Fitting a nanobody to a viral reverse transcriptase-like protein

An arginine projected from a helix of the target, a putative reverse transcriptase-like protein from a viral metagenome, and met the CDR2 loop of the starting nanobody. Nearby lay a hydrophobic patch and a strand that paired with the backbone of CDR3. Every structure and binding outcome described here came from computation, with no experimental measurement behind it.

The target sequence, possibly one domain of the protein: MIIYVDSSLREACYVPSGQEPTITPYPEPVTVNVGEYKAVILALEWAENRQLEEVEFLTDSQLVINQVSGKWQCKKAHLLPYRDKVRDILLRVSFIPNYTWSLDWIERGRNLAGKVLE

The starting nanobody: QVQLQESGGGLVQAGGSLRLSCAASGQIFNLFLAGWFRQAPGKEREFVALIYRDGGSTYYADSVQGRFTISRDNAETTVYLQMNSLKPEDTAVYYCAAGTRLGSPNANRYAYWGQGTQVTVSS

Predicted starting complex, target first:
Amino acid sequence: MIIYVDSSLREACYVPSGQEPTITPYPEPVTVNVGEYKAVILALEWAENRQLEEVEFLTDSQLVINQVSGKWQCKKAHLLPYRDKVRDILLRVSFIPNYTWSLDWIERGRNLAGKVLE
Amino acid sequence: QVQLQESGGGLVQAGGSLRLSCAASGQIFNLFLAGWFRQAPGKEREFVALIYRDGGSTYYADSVQGRFTISRDNAETTVYLQMNSLKPEDTAVYYCAAGTRLGSPNANRYAYWGQGTQVTVSS
Repeated sequence: MIIYVDSSLREACYVPSGQEPTITPYPEPVTVNVGEYKAVILALEWAENRQLEEVEFLTDSQLVINQVSGKWQCKKAHLLPYRDKVRDILLRVSFIPNYTWSLDWIERGRNLAGKVLE
Repeated sequence: QVQLQESGGGLVQAGGSLRLSCAASGQIFNLFLAGWFRQAPGKEREFVALIYRDGGSTYYADSVQGRFTISRDNAETTVYLQMNSLKPEDTAVYYCAAGTRLGSPNANRYAYWGQGTQVTVSS
């Protein structure tokens, strides 16, 4: 299953392939990077709660991908809890047999979740 | 192309310590995850420890938590496993692994593997 993920300053969106978008408003507006992290975390938690075994999560945030991988240092303290949450979820599901999750980058023009938020 | 070379294995008495090293060479700048796995005779390969490229997050299997420490050098070319308070049940072939993709850090996500180094813990 592919899950597209994007954020605006006011709401998260994730779009599981072949399903309707989920839009979750934030209680307060967020910064761009906090929004990108929150939307990824919501999608990961949704897939975990549904016990989905084979999932590819796609985001157009290079910052999320590169900070979670460690290719970029996460120097801003307020982003560290989000990065660590993504790492913790990905690690937790690795102990479940047959789970194969990936978190990958997709260009903005191909992100179906971004089109929903437009 | 990435090559991984383990070293530091050997025979040690229970309660002793060993330090394993894994040297990476080749096109290493795409490696995001490094880890150690082990396989005892007649058992499946099991996860031991994981470190992210930035060194900022580490994770351990419950069976080694508090006894083993994963680390890496500043050049990001070598990953270490410091094994303290060794027990006979730690006897296994230890494999270094490295991955290029984000995802669940299971064996299917590691594209590169070393040949393994034997660790034997005698009682």

Residues are numbered sequentially along each chain, without an antibody scheme, making the target's arginine Arg87. Each variant was made from, and compared with, the best design so far, called the parent sequence.

The CDR2 mutation Ser57→Lys was predicted to be harmful. Serine had lain against target Arg87 and hydrogen-bonded to it, whereas the lysine variant could not be placed reliably. A long, positive side chain beside an arginine was a plausible cause, and serine stayed.

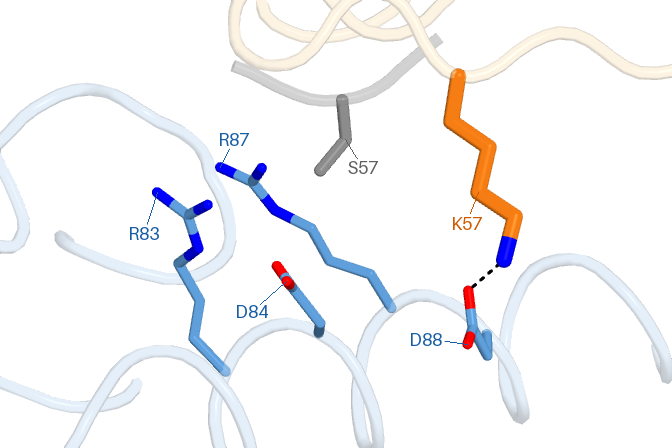
Ser57→Lys near target Arg83, Asp84, Arg87 and Asp88, with the old side chain gray, the new one orange and target residues blue. Here and below, any dashes link polar atoms that lie close in one sampled model; the text follows the consensus of the predictions, so the two can differ.

With Tyr52→Phe in CDR2 and Pro105→Met in CDR3, predicted affinity increased, and both were kept. Phenylalanine preserved the ring's contacts with target Val68, Ser69 and Arg87, suggesting that the hydroxyl was dispensable. Methionine touched target Ser94, as proline had, and also reached Leu91, while binder Tyr59 gained contact with target Arg87 and Asp88. The added packing may have helped, though neither mutation was tested alone.

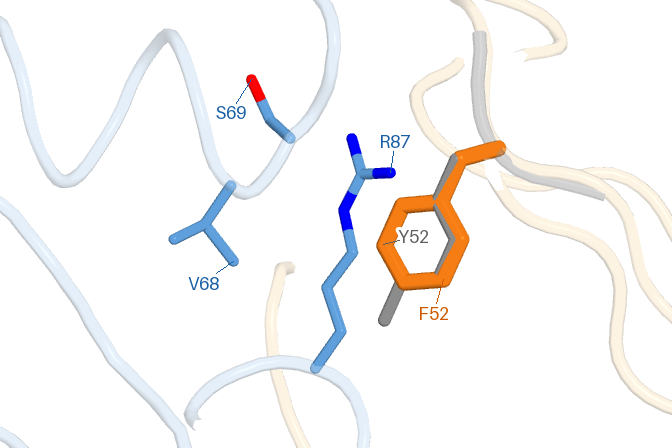
Tyr52→Phe beside target Val68, Ser69 and Arg87.

Ser104→Thr in CDR3 ranked higher and entered the parent sequence. Serine had touched target Ser94 and paired, backbone to backbone, with Trp101. Threonine did the same, but also packed against target Val93 and Trp101 and hydrogen-bonded through its side chain to the Trp101 backbone. Binder Met105 reached target Leu90, although binder Tyr59 lost its recent contacts. Threonine's methyl group and preference for extended backbones probably suited this strand edge.

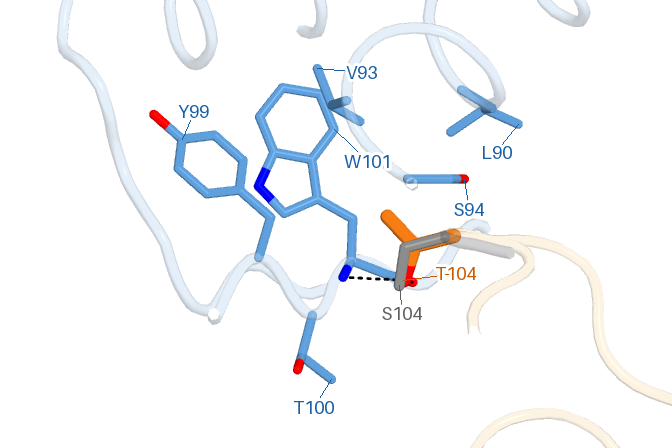
Ser104→Thr among target Val93, Ser94 and Trp101.

Computed binding went down with the neighbouring mutation Gly103→Asn, which was discarded. Glycine had lightly brushed target Leu90 and the strand from Trp101 to Leu103; asparagine grazed only Trp101. Binder Leu102 lost its backbone hydrogen bond to target Leu103, and binder Thr104 left target Val93 and Ser94. Although binder Met105 gained contact with target Ser94 and Phe95, the added side chain appeared to push the loop out of position.

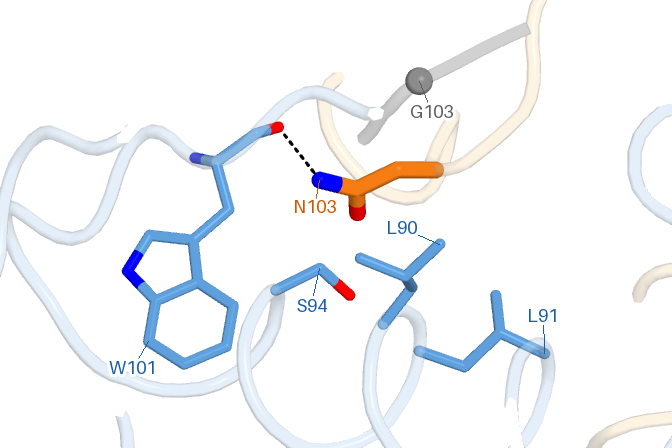
Gly103→Asn near target Leu90, Ser94 and Trp101, with the old binder superimposed on the new pose.

Ser57→Thr in CDR2 brought a predicted gain and was carried forward. Like serine, threonine packed against and hydrogen-bonded to target Arg87, and binder Tyr59 now touched target Phe95. These contacts explained the gain only partly, but the position seemed to prefer a small hydroxyl side chain to lysine.

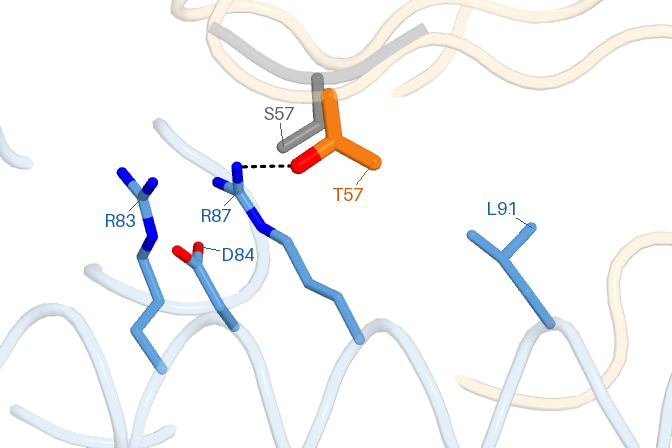
Ser57→Thr beside target Arg83, Asp84, Arg87 and Leu91.

A variant combining Phe32→Tyr in CDR1, Arg53→Asn and Tyr59→Leu in CDR2, and Arg109→Ile in CDR3 ranked far lower and was dropped. In the parent sequence, Phe32 had touched target Ser69, Arg53 had lain against target Gly70 and Lys71, Tyr59 had covered target Leu91 and Phe95, and Arg109 had hydrogen-bonded to the backbone of target Trp101. The variant gave no dependable model of the complex, and no single mutation could be blamed.

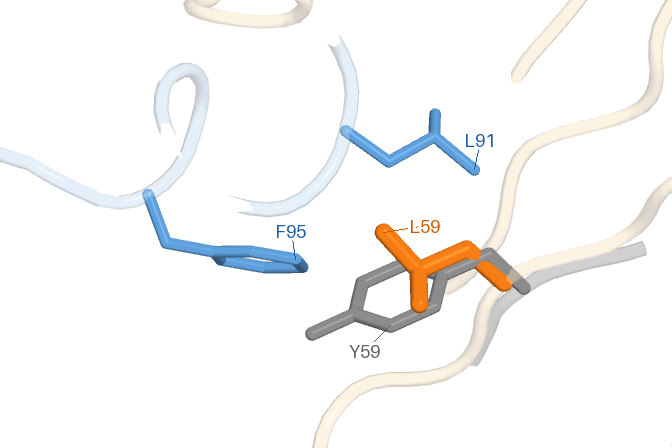
Tyr59→Leu facing target Leu91 and Phe95.

The CDR3 pair Asn106→Ser and Arg109→Phe was predicted to be harmless, but offered no gain and was not kept. Asparagine and arginine had hydrogen-bonded to the target backbone at Tyr99 and Trp101, respectively. Serine only skimmed target Ser94, while phenylalanine rested against Trp101 and Ser102. Either the new packing offset the lost bonds or those bonds had contributed little.

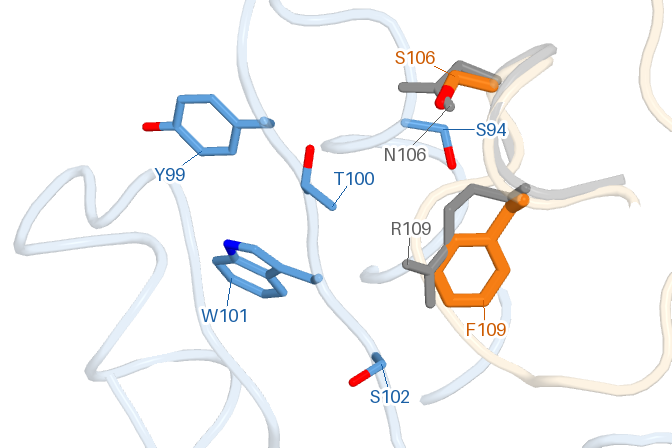
Asn106→Ser and Arg109→Phe near target Ser94, Tyr99, Trp101 and Ser102.

After Gly56→Asp in CDR2, computed binding went up, and the variant became the parent sequence. Glycine had made only glancing contact with target Arg87. Aspartate packed against target Arg83 and formed a salt bridge with it. Binder Asp54 had paired with both arginines from the start, and this basic patch apparently welcomed further negative charge.

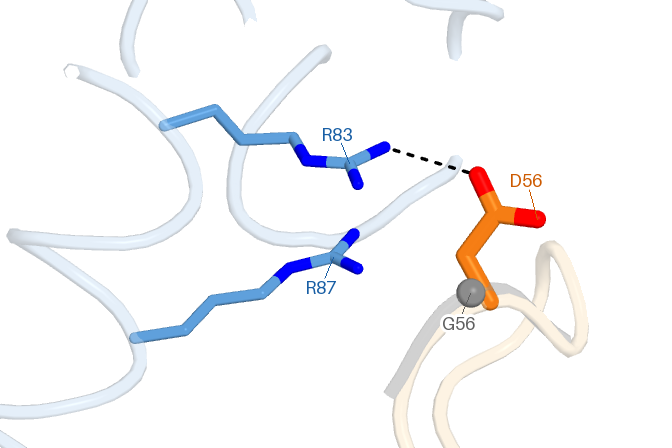
Gly56→Asp beside target Arg83 and Arg87.

Leu102→Phe in CDR3 caused a large predicted loss and was rejected. Leucine had nestled among target Ile65, Val68, Ser69 and Leu103, with a backbone hydrogen bond to Leu103. Phenylalanine reached target Leu90 but gave up Ile65 and that bond. Binder Met105 gained target Phe95, yet binder Thr104 lost target Val93 and its hydrogen bonds to Trp101. The rigid ring was probably too bulky to fit while the backbones stayed paired.

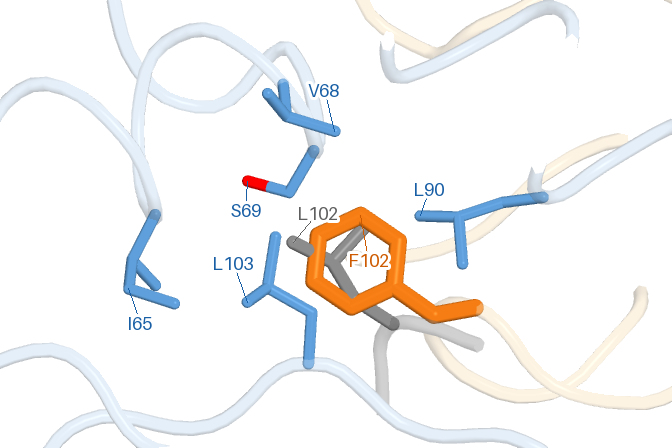
Leu102→Phe among target Ile65, Val68, Ser69, Leu90 and Leu103.

When Phe29→Ile in CDR1 and Asp54→Met in CDR2 were combined with Arg101→Thr and Gly103→Ser in CDR3, predicted affinity decreased sharply, and none was retained. Binder Asp54 had touched target Gly70 and formed salt bridges with Arg83 and Arg87; the other replaced residues had made only marginal contacts. The new complex was too uncertain to interpret. Removing the charge and crowding binder position 103 were both reasonable suspects.

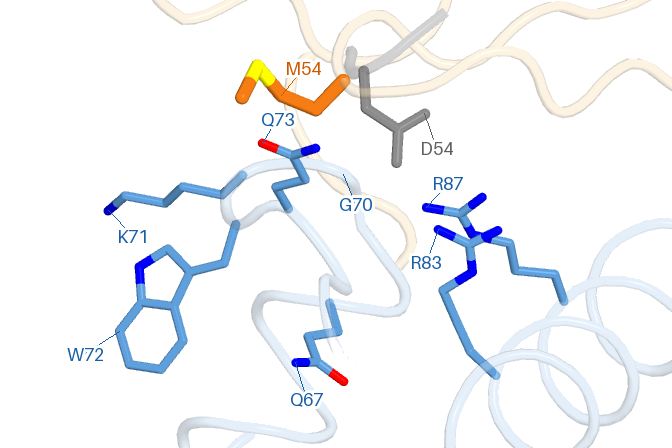
Asp54→Met near target Gly70, Arg83 and Arg87.

Tyr59→Trp in CDR2 with Thr104→Leu in CDR3 was predicted to be very harmful, so the parent sequence stood. Tryptophan held target Leu91 but lost Phe95. Leucine made no lasting contact, whereas threonine had engaged target Val93, Ser94 and Tyr99 through Trp101. Binder Leu102 also lost target Ile65, and binder Met105 and Arg109 lost hydrogen bonds to target Ser94 and Trp101. This suggested a dislodged CDR3, though the mutations' effects could not be separated.

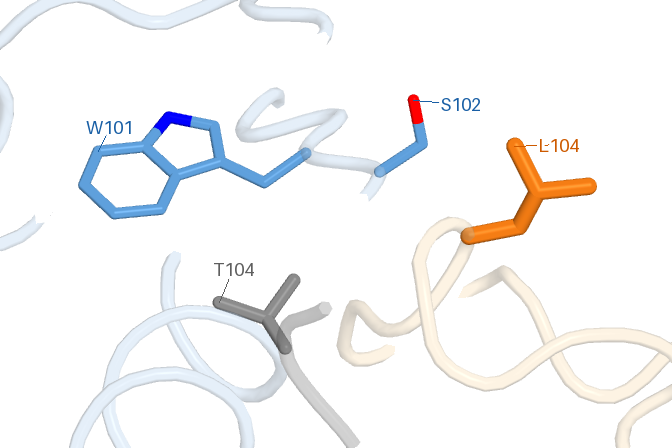
Thr104→Leu near target Trp101 and Ser102, with the old binder superimposed on the new pose.

Phe29→Ser in CDR1 left computed binding essentially unchanged and was not adopted. Both side chains merely grazed target Lys71, as expected of a peripheral position.

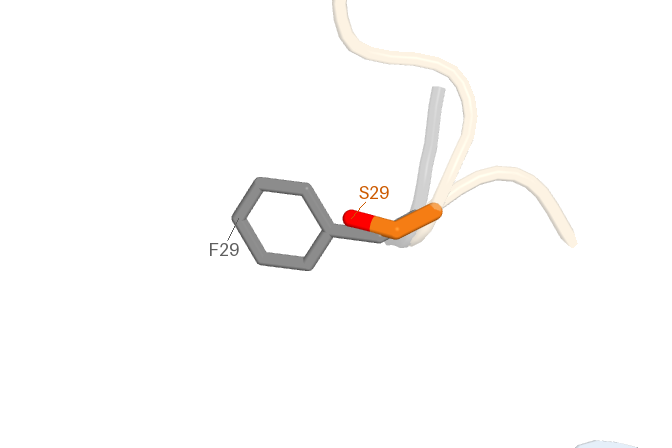
Phe29→Ser, with no target residue near enough to be drawn.

A variant carrying Phe29→Ser and Phe32→Ile in CDR1, plus Asn106→Gly and Ala111→Asp in CDR3, ranked higher and became the parent sequence. Binder Ile32 kept phenylalanine's contact with target Ser69 and added Lys71. Binder Gly106 gave up hydrogen bonds to the backbone of target Ser94 and Tyr99, and binder Ser29 and Asp111 had no persistent target contact. Isoleucine's packing or glycine's flexibility may have helped, but the contacts did not settle the cause.

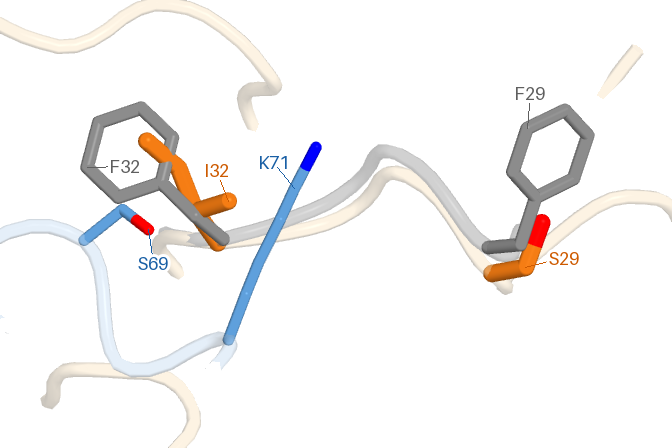
Phe32→Ile and Phe29→Ser with target Ser69 and Lys71.

Combining Tyr59→Trp in CDR2 with Gly103→Tyr, Asn108→His and Arg109→Phe in CDR3 produced a large predicted loss, and the set was discarded. Tryptophan kept target Leu91 and Phe95 and added Asp88, while the new tyrosine leaned on target Ser102. However, binder positions 108 and 109 lost touch with the target, binder Thr104 left target Val93, and binder Met105 lost target Leu90 and its bond to Ser94. Bulk in place of glycine may again have disturbed CDR3.

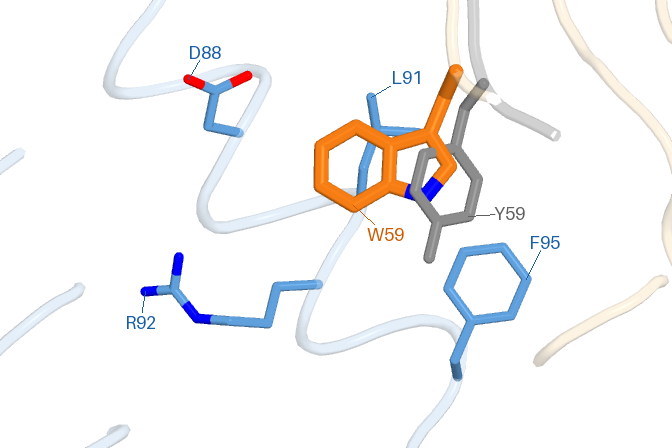
Tyr59→Trp facing target Asp88, Leu91, Arg92 and Phe95.

Asn30→Ser in CDR1 ranked about level with the parent sequence and was left out. Either residue only brushed target Lys71, so there was probably little to lose.

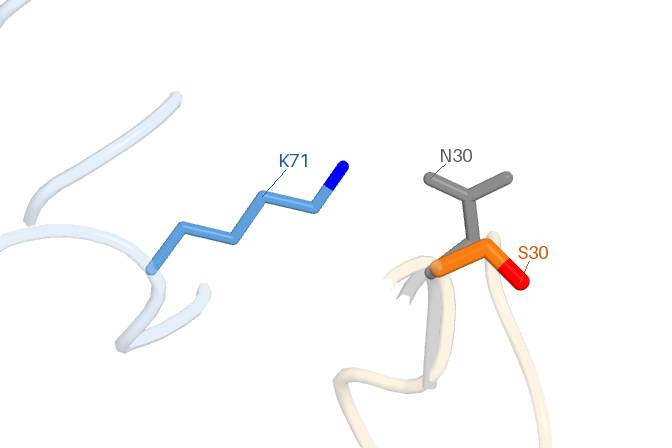
Asn30→Ser near target Lys71.

The best design ranked far higher than the start and carried Phe29→Ser, Phe32→Ile, Tyr52→Phe, Gly56→Asp, Ser57→Thr, Ser104→Thr, Pro105→Met, Asn106→Gly and Ala111→Asp.

Its sequence: QVQLQESGGGLVQAGGSLRLSCAASGQISNLILAGWFRQAPGKEREFVALIFRDGDTTYYADSVQGRFTISRDNAETTVYLQMNSLKPEDTAVYYCAAGTRLGTMGANRYDYWGQGTQVTVSS

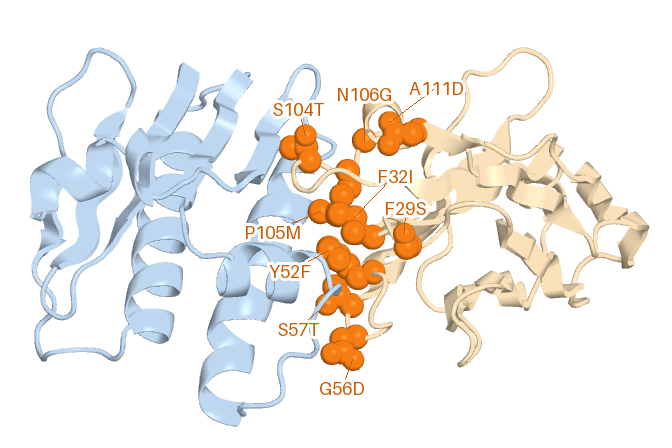
The final complex, with the target pale blue, the binder pale orange and side chains that differ from the start as orange spheres.

The predictions favored a binder that met target Arg83 and Arg87 with aspartates at CDR2 positions 54 and 56 and threonine, rather than lysine, at 57. The target's hydrophobic patch of Leu90, Leu91 and Phe95 was covered by binder Tyr59 and Met105, with help from Phe47 and Leu50. Every variant replacing Tyr59 ranked far lower, though each carried other mutations too.

Along the target strand, the predictions favored leucine, glycine and threonine at binder positions 102 to 104, keeping CDR3 hydrogen-bonded to target Trp101 and Leu103. Binder positions 29, 30 and 106 appeared tolerant of change. The modelled outcomes argued mainly against making CDR2 less acidic beside the arginines, and against bulky side chains in the CDR3 segment that paired with the strand.